The binder covered a surface made mostly of loops on an archaeal NUDIX hydrolase. One loop, rich in charged residues, carried an exposed proline, another joined a short strand bearing a tyrosine, and a third led into a helix.

Target sequence: MKYVNPAPTVDIIIVHEDKVCLIKRKIEPYKGYIAIPGGYVDYGDTVEKTAIKEAKEETGLDVELQEIIGVYSDPERNPKKHLITTVFVAKPKSFELKDNEEAEPFWEEISNVKSLNLAFDHNKIFNDFIKWRKNKKTFWSGKR

Starting binder, a 94-residue miniprotein: MNREDLTYKELGLEMLERLGVTPEERDKVMARIFELAEERGVELTEEDIDKFYYVLAMHVYNHGTADEEKFYEQFVDVLKRVKEEDAKEEGKSQ

A model of the two together, with the target as the first chain:
Amino acid sequence: MKYVNPAPTVDIIIVHEDKVCLIKRKIEPYKGYIAIPGGYVDYGDTVEKTAIKEAKEETGLDVELQEIIGVYSDPERNPKKHLITTVFVAKPKSFELKDNEEAEPFWEEISNVKSLNLAFDHNKIFNDFIKWRKNKKTFWSGKR
Amino acid sequence: MNREDLTYKELGLEMLERLGVTPEERDKVMARIFELAEERGVELTEEDIDKFYYVLAMHVYNHGTADEEKFYEQFVDVLKRVKEEDAKEEGKSQ
């Protein structure tokens, strides 16, 4: 019998001054919704390598990772799949955004994000990021 | 029993039940969605309604309530934009 394990993902909150880089999704689920850029960790990759790669692929930005702000592991955070995501804060090393087949990136004022309905559990993640900016406490969801 | 084998509608309805959203509350939300879609000239297909159950369930999971007018408005507006974008892409490929 093979083991059935959740899949690891990353999400990257790319911050420049008072703005964050978000994406508009071009694929289902949540096609047309705004989300934090991210993706699956491929076999053989670290979460750090994946975060840099996915930021480049989804936004066109080269980034420098600053911190891990949390690990989100609630089995219900994605109804269809059991995903565990590691959330990074990063700053850009380049600034030219590049559209791609899966995402349309854009800069948004951090103060405006609370008024947006983000895909998945990304509003929860972003609220935790706002708290992290003030107290620097790492979030972990644990049970429930 | 694998969640990956369920449709978005099945997943959404199951999650709404676990979160304590009654069929009556759900139906009120759906009625409001139909009203907004009509007001904004958006045709709701059965597929659109199925996706809404999933999106609503996640909204309740994240925010603790099914009762938020701004969320309904955003769903309809996003759907309208996606349908307009899809129509332009089909026209170009023809």

All structures and binding effects were computed rather than measured. Each mutant was built on the best design so far, the template, and compared with it.

## V82A

Next to the template, V82A was predicted to bind worse. The binder's Val82, in helix 4, had rested against the target's Lys31. Alanine made no lasting contact, probably being too short to reach.

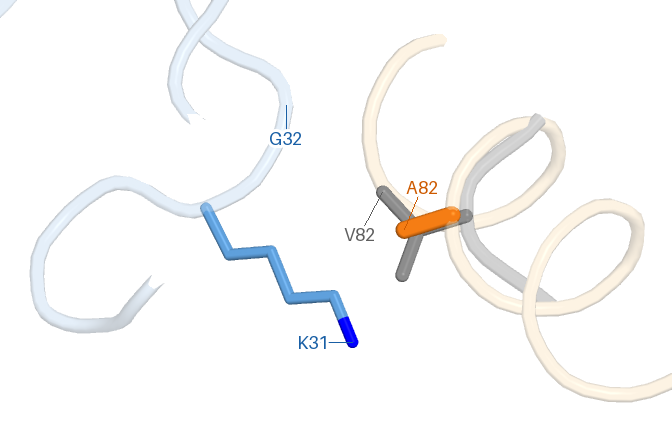
V82A beside the target's Lys31 and Gly32, with the old side chain gray, the new one orange and target residues blue. The close-ups each come from a single predicted structure, whose polar contacts are dashed; only those that persist from model to model count as bonds in the text.

## E89K

Following E89K, predicted binding was about as strong as before. Neither side chain held a contact from this position in helix 4, which likely explained the tolerance of a charge reversal.

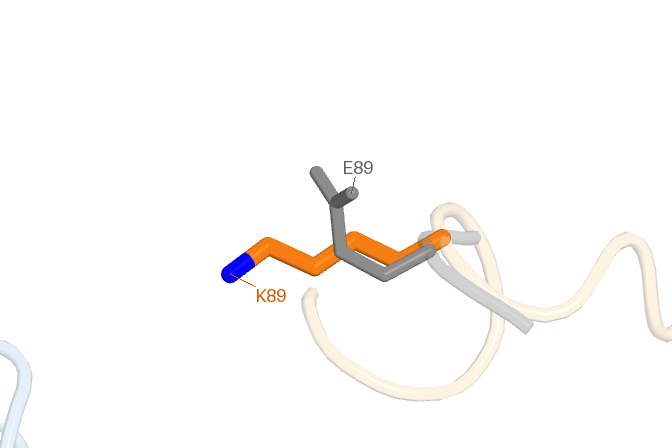
E89K, with no target residue close enough to draw.

## K70R

K70R was classed as neutral for computed affinity. Lys70, in the binder's helix 4, had hydrogen-bonded to the backbone of the target's Ser115. Arginine found no stable partner, suggesting that the bond contributed little.

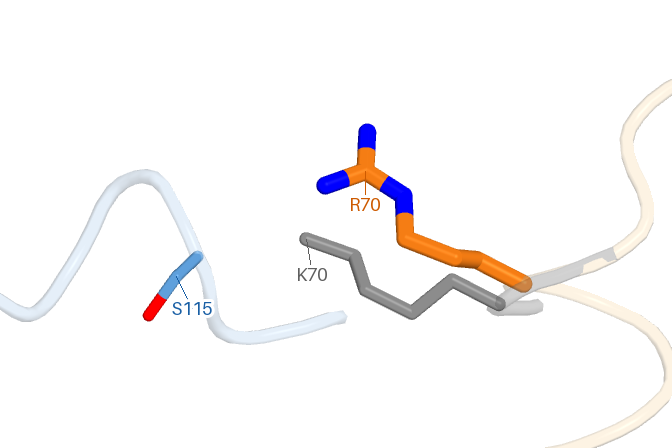
K70R near the target's Ser115.

## Y54R+Q74F+F75E

The mutant carrying Y54R+Q74F+F75E underperformed the template in modelled binding. In helix 3, Arg54 lay against the target's Tyr30 and Pro79, as tyrosine had. In helix 4, Phe74 gave up a hydrogen bond to the target's Asn117 but reached Tyr33, to which Glu75 formed a new one. Losing an aromatic face against proline may have been costly, but no mutation was isolated.

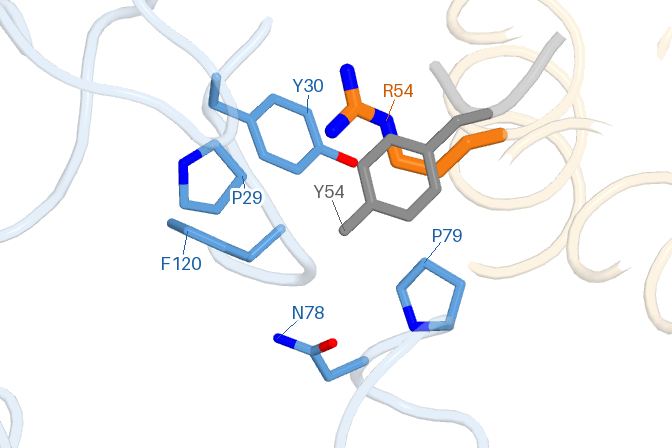
Y54R among the target's Tyr30, Asn78 and Pro79.

## M58V+Q74N

M58V+Q74N showed better predicted binding and became the template. Val58, in helix 3, kept methionine's contacts with the target's Pro79 and Phe120 but left Tyr30. Asn74 still touched the target's Asn117, without the hydrogen bond. Shorter, less flexible side chains may have fitted more easily, although the lost contacts did not explain the gain, and neither mutation could be credited alone.

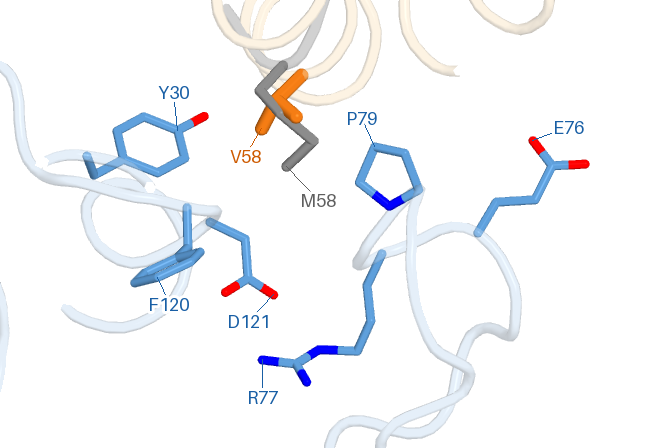
M58V beside the target's Tyr30, Pro79 and Phe120.

## V78L

In the prediction, V78L made the binder far inferior to the template. Both side chains lay against the target's Gly32 and Tyr33 from helix 4, while the binder's distant Glu4 lost its backbone hydrogen bond to the target's Lys80. Glycine allows close approach, so a larger residue may have pushed the binder out of position.

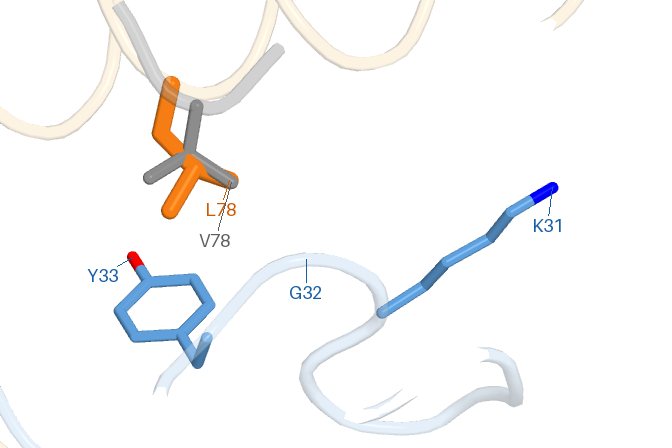
V78L facing the target's Gly32 and Tyr33.

## L11V

Compared with the template, L11V was predicted to bind better, and it was carried forward. Valine, in helix 1, retained leucine's contacts with the target's Pro79 and Lys80. The binder's Leu6 and Tyr8 regained their hold on that lysine, and its Arg3 reached the target's His82, though two hydrogen bonds were lost elsewhere. The smaller side chain plausibly let the binder's N-terminal segment settle against this loop.

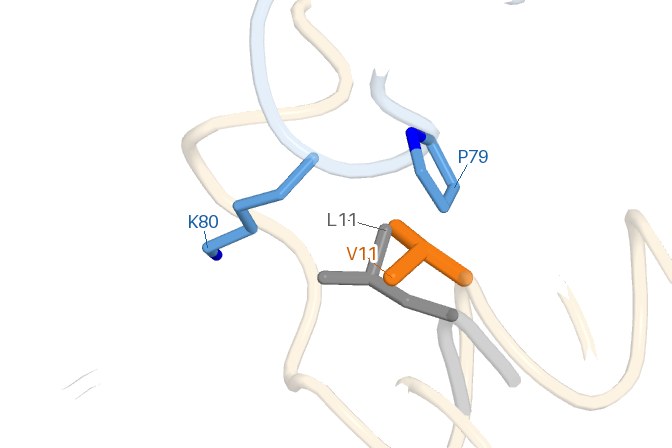
L11V against the target's Pro79 and Lys80.

## E68D

After E68D, modelled binding stayed much the same. This conservative mutation preserved the charge of a binder loop residue that had no steady contact before or after.

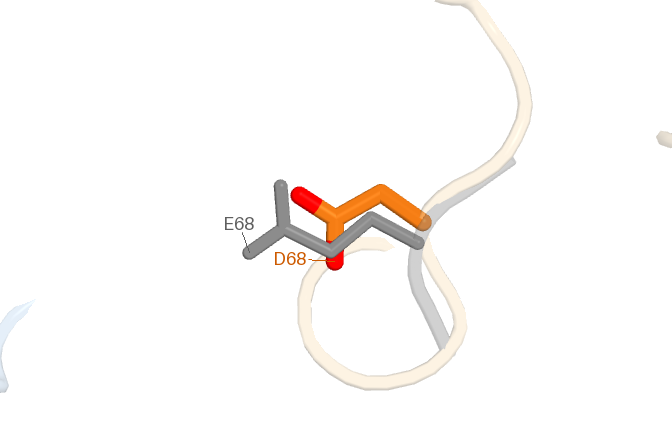
E68D, with no target residue within drawing range.

## K51N

K51N fell in the neutral class for predicted affinity. Lys51, in the binder's helix 3, had leaned on the target's Glu28 and formed a salt bridge with it. Asparagine offered a hydrogen bond instead, apparently an adequate exchange.

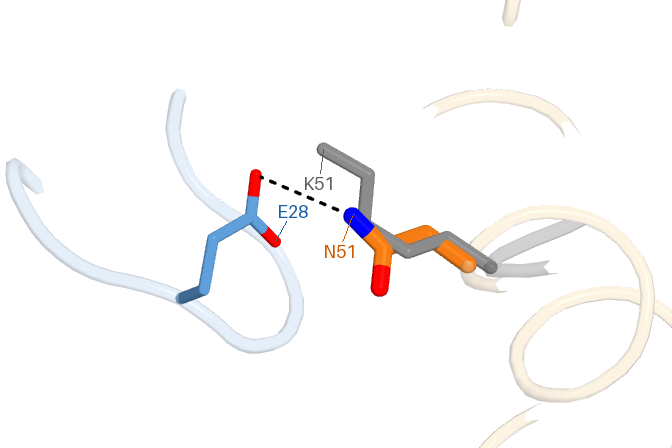
K51N beside the target's Glu28.

## R18V+E85K

With R18V+E85K, the binder fell short of the template in computed binding. Val18, in helix 1, lost arginine's salt bridge to the target's Glu76, although the binder's Arg3 took up that partner. Lys85, in helix 4, abandoned a bridge to the target's Lys24 and put a positive charge near its Lys26. Either the lost pairing or the repulsion could have been responsible.

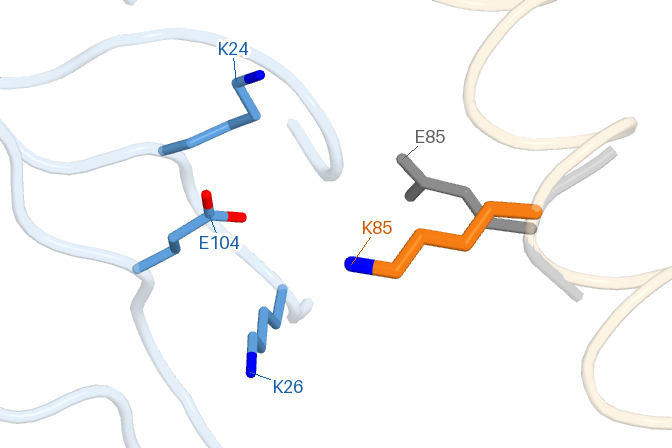
E85K near the target's Lys24, Lys26 and Glu104.

## M15S+H63F+E68D

M15S+H63F+E68D gave better predicted binding and became the template. Ser15, in helix 1, kept methionine's contact with the target's Pro79 but released Glu76. Phe63, in helix 3, packed against the target's Asn123, which histidine had only grazed, and the binder's Asn62 recovered a hydrogen bond to the backbone of the target's Phe120. Asp68 remained out of contact and had been neutral alone, so the gain probably came from reduced bulk at 15, fuller packing at 63, or both.

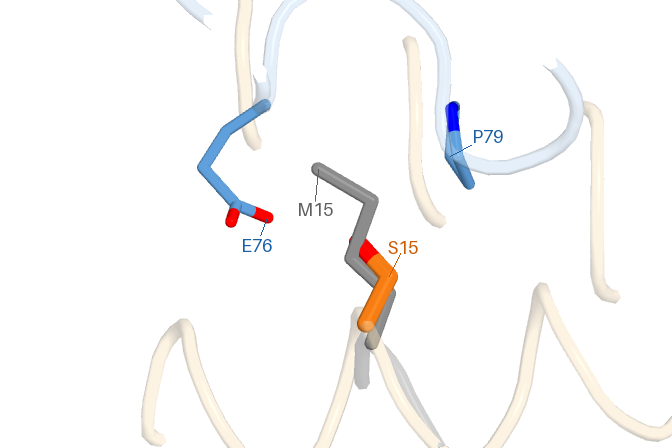
M15S beside the target's Glu76 and Pro79.

## E85D

E85D was expected to leave the binder on par with the template. The shorter acid lost the salt bridge to the target's Lys24. That bridge therefore seemed dispensable, pointing to repulsion or the loss of the binder's Arg18 as the trouble in R18V+E85K.

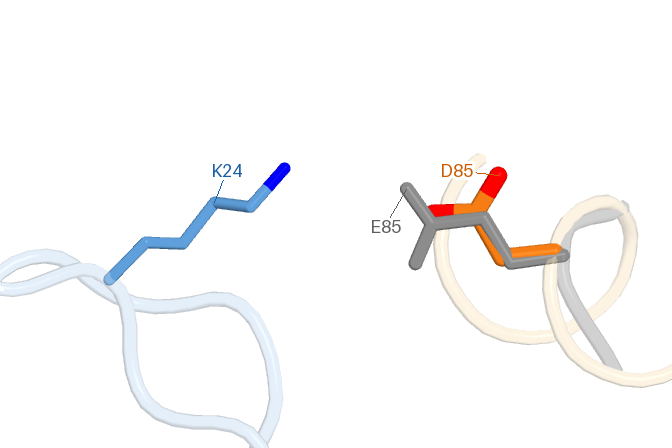
E85D near the target's Lys24.

## K51S

Set beside the template, K51S was predicted to bind about equally well. Serine lost the target's Glu28 altogether, while the binder's Tyr54 gained contact with the target's Pro29. As with K51N, the salt bridge appeared to add little, perhaps because water competes well for such charges.

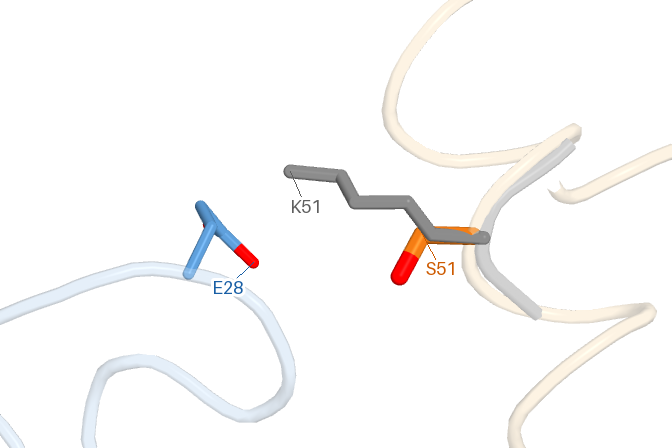
K51S near the target's Glu28.

## E4L+R18K+Y61N

Following E4L+R18K+Y61N, predicted binding was weaker. Leu4 preserved glutamate's contacts with the target's Lys80 and Lys81, and Lys18 preserved the bridge to its Glu76. Tyr61, in the binder's helix 3, had hydrogen-bonded to the target's Asp74 and also touched Glu76, Arg77 and Lys124; asparagine engaged only Glu76. The binder's Phe63 lost its contact too. Removing the broad tyrosine ring was the likeliest cause, though it was not tested alone.

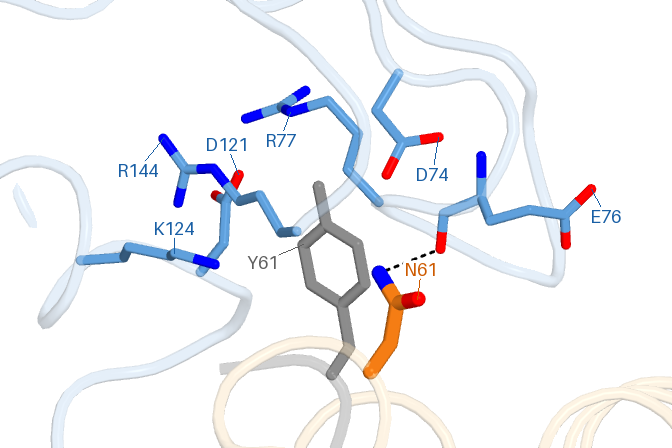
Y61N among the target's Asp74, Glu76, Arg77 and Lys124.

## V11L+N74F

V11L+N74F was classed as strongly reducing computed affinity. Leu11 still met the target's Pro79 and Lys80, and Phe74 added its Tyr33 to the Asn117 contact. The binder's Arg3, however, lost its hydrogen bonds to the backbone of the target's Pro75 and Asn78, gaining one to Pro79. Renewed crowding at 11 fitted the earlier L11V result, but phenylalanine may have contributed.

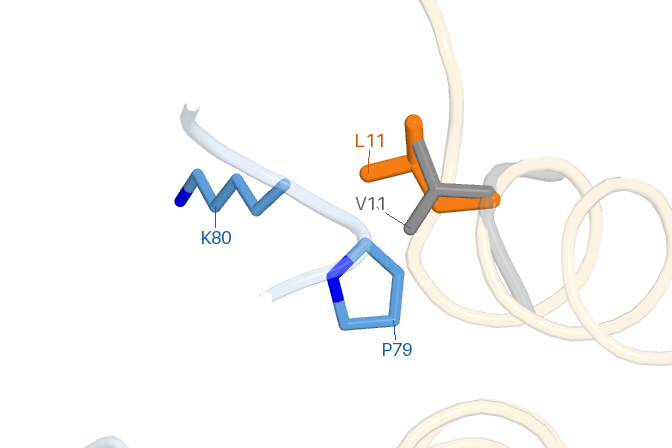
V11L against the target's Pro79 and Lys80.

## V55F+N74F+V78F

The binder bearing V55F+N74F+V78F lagged far behind the template in modelled binding. Phe55, in helix 3, still met the target's Tyr30, Phe74 touched Tyr33 as well as Asn117, and Phe78 remained on Gly32 and Tyr33. Yet the binder's Tyr8 lost the target's Pro29 and Lys80. The three rings may have propped the interface open, and V78L had already suggested little spare room at 78.

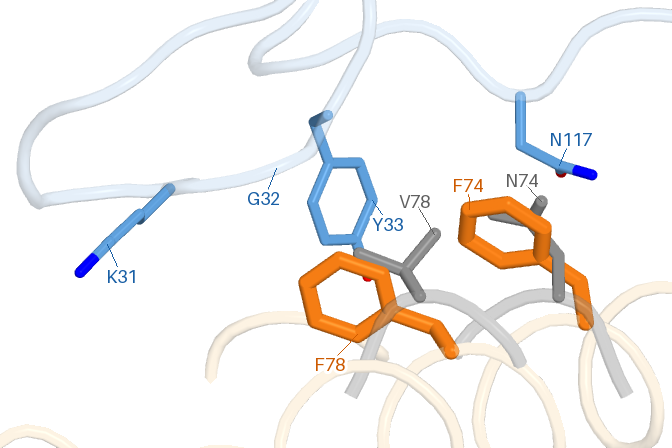
V78F and N74F near the target's Gly32, Tyr33 and Asn117.

## V76I

V76I showed essentially unchanged predicted binding. Neither residue engaged the target from this position in helix 4, so the extra carbon presumably had little bearing on the interface.

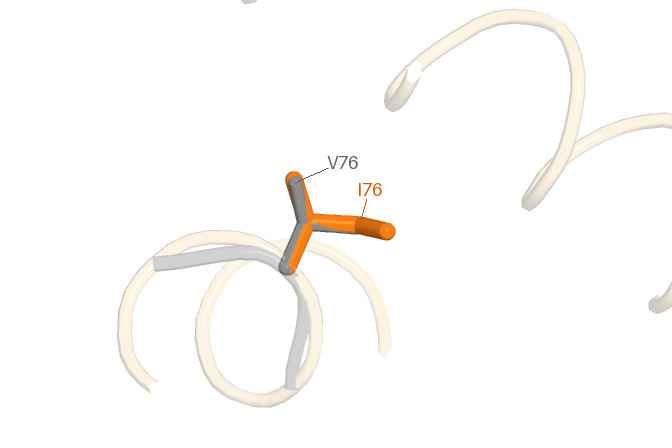
V76I, with no target residue near enough to show.

## R3L+V55T

R3L+V55T was predicted to make the binder inferior to the template. Arg3, in the binder's N-terminal loop, had hydrogen-bonded to the backbone of the target's Pro75 and Asn78 and lain along Lys80, Lys81 and His82. Leucine, with no side-chain donor, only brushed this loop. Thr55 kept valine's contact with the target's Tyr30, making arginine's loss the more probable cause, although threonine's polarity could also have mattered.

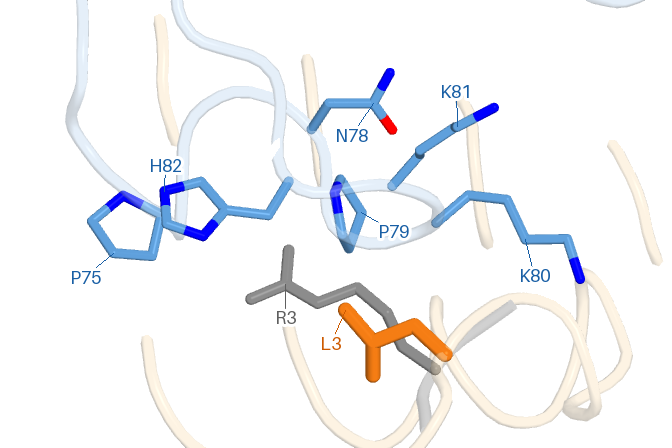
R3L beside the target's Pro75, Asn78, Lys80 and His82.

## V11L+K51S

Relative to the template, V11L+K51S was predicted to bind far worse. Ser51 scarcely reached the target's Glu28, but that mutation had been neutral alone, implicating Leu11. Leucine kept its contacts with the target's Pro79 and Lys80, while the binder's Arg3 again lost its bonds to the target's Pro75 and Asn78. Extra bulk at 11 thus seemed to disturb a neighbouring anchor.

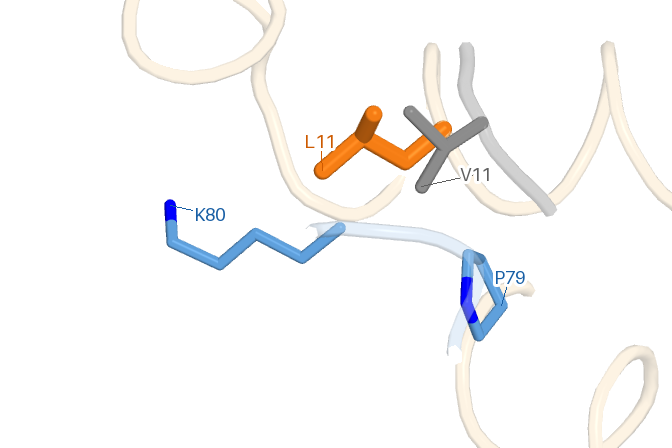
V11L beside the target's Pro79 and Lys80.

## What the predictions favored

The best design carried L11V+M15S+M58V+H63F+E68D+Q74N. It was predicted to bind far better than the starting binder, with a confidently modelled interface.

Final sequence: MNREDLTYKEVGLESLERLGVTPEERDKVMARIFELAEERGVELTEEDIDKFYYVLAVHVYNFGTADDEKFYENFVDVLKRVKEEDAKEEGKSQ

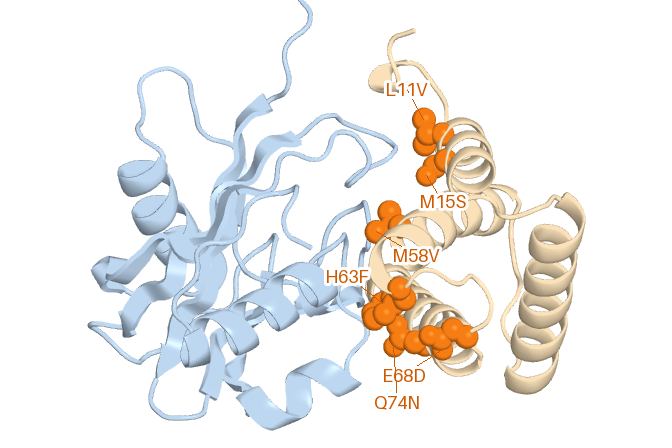
The final complex, with the target pale blue, the binder pale orange and side chains that differ from the start as orange spheres.

The predictions favored compact side chains around the target's Pro79, most clearly valine at binder position 11, with Ser15 and Val58 supported only in combinations. Larger binder residues appeared to secure the same loop: Arg3 donating hydrogen bonds to its backbone, Tyr54 covering the proline, Tyr61 bridging the target's Asp74 and Lys124, and a basic residue at 18 facing its Glu76. The evidence for these came from combined mutations, as did that for the binder's Phe63 against the target's Asn123.

On the target's stretch from Lys31 to Tyr33, the predictions favored valine at binder positions 78 and 82. Leucine at 11, greater bulk at 78 and trimming 82 to alanine were changes to avoid. Phenylalanine at 74 and lysine at 85 occurred only in mutants with poorer computed binding, whereas polar contacts from 51, 70 and 85 could each be lost at little predicted cost. Overall, this surface appeared to reward closely fitted side chains more than additional bulk.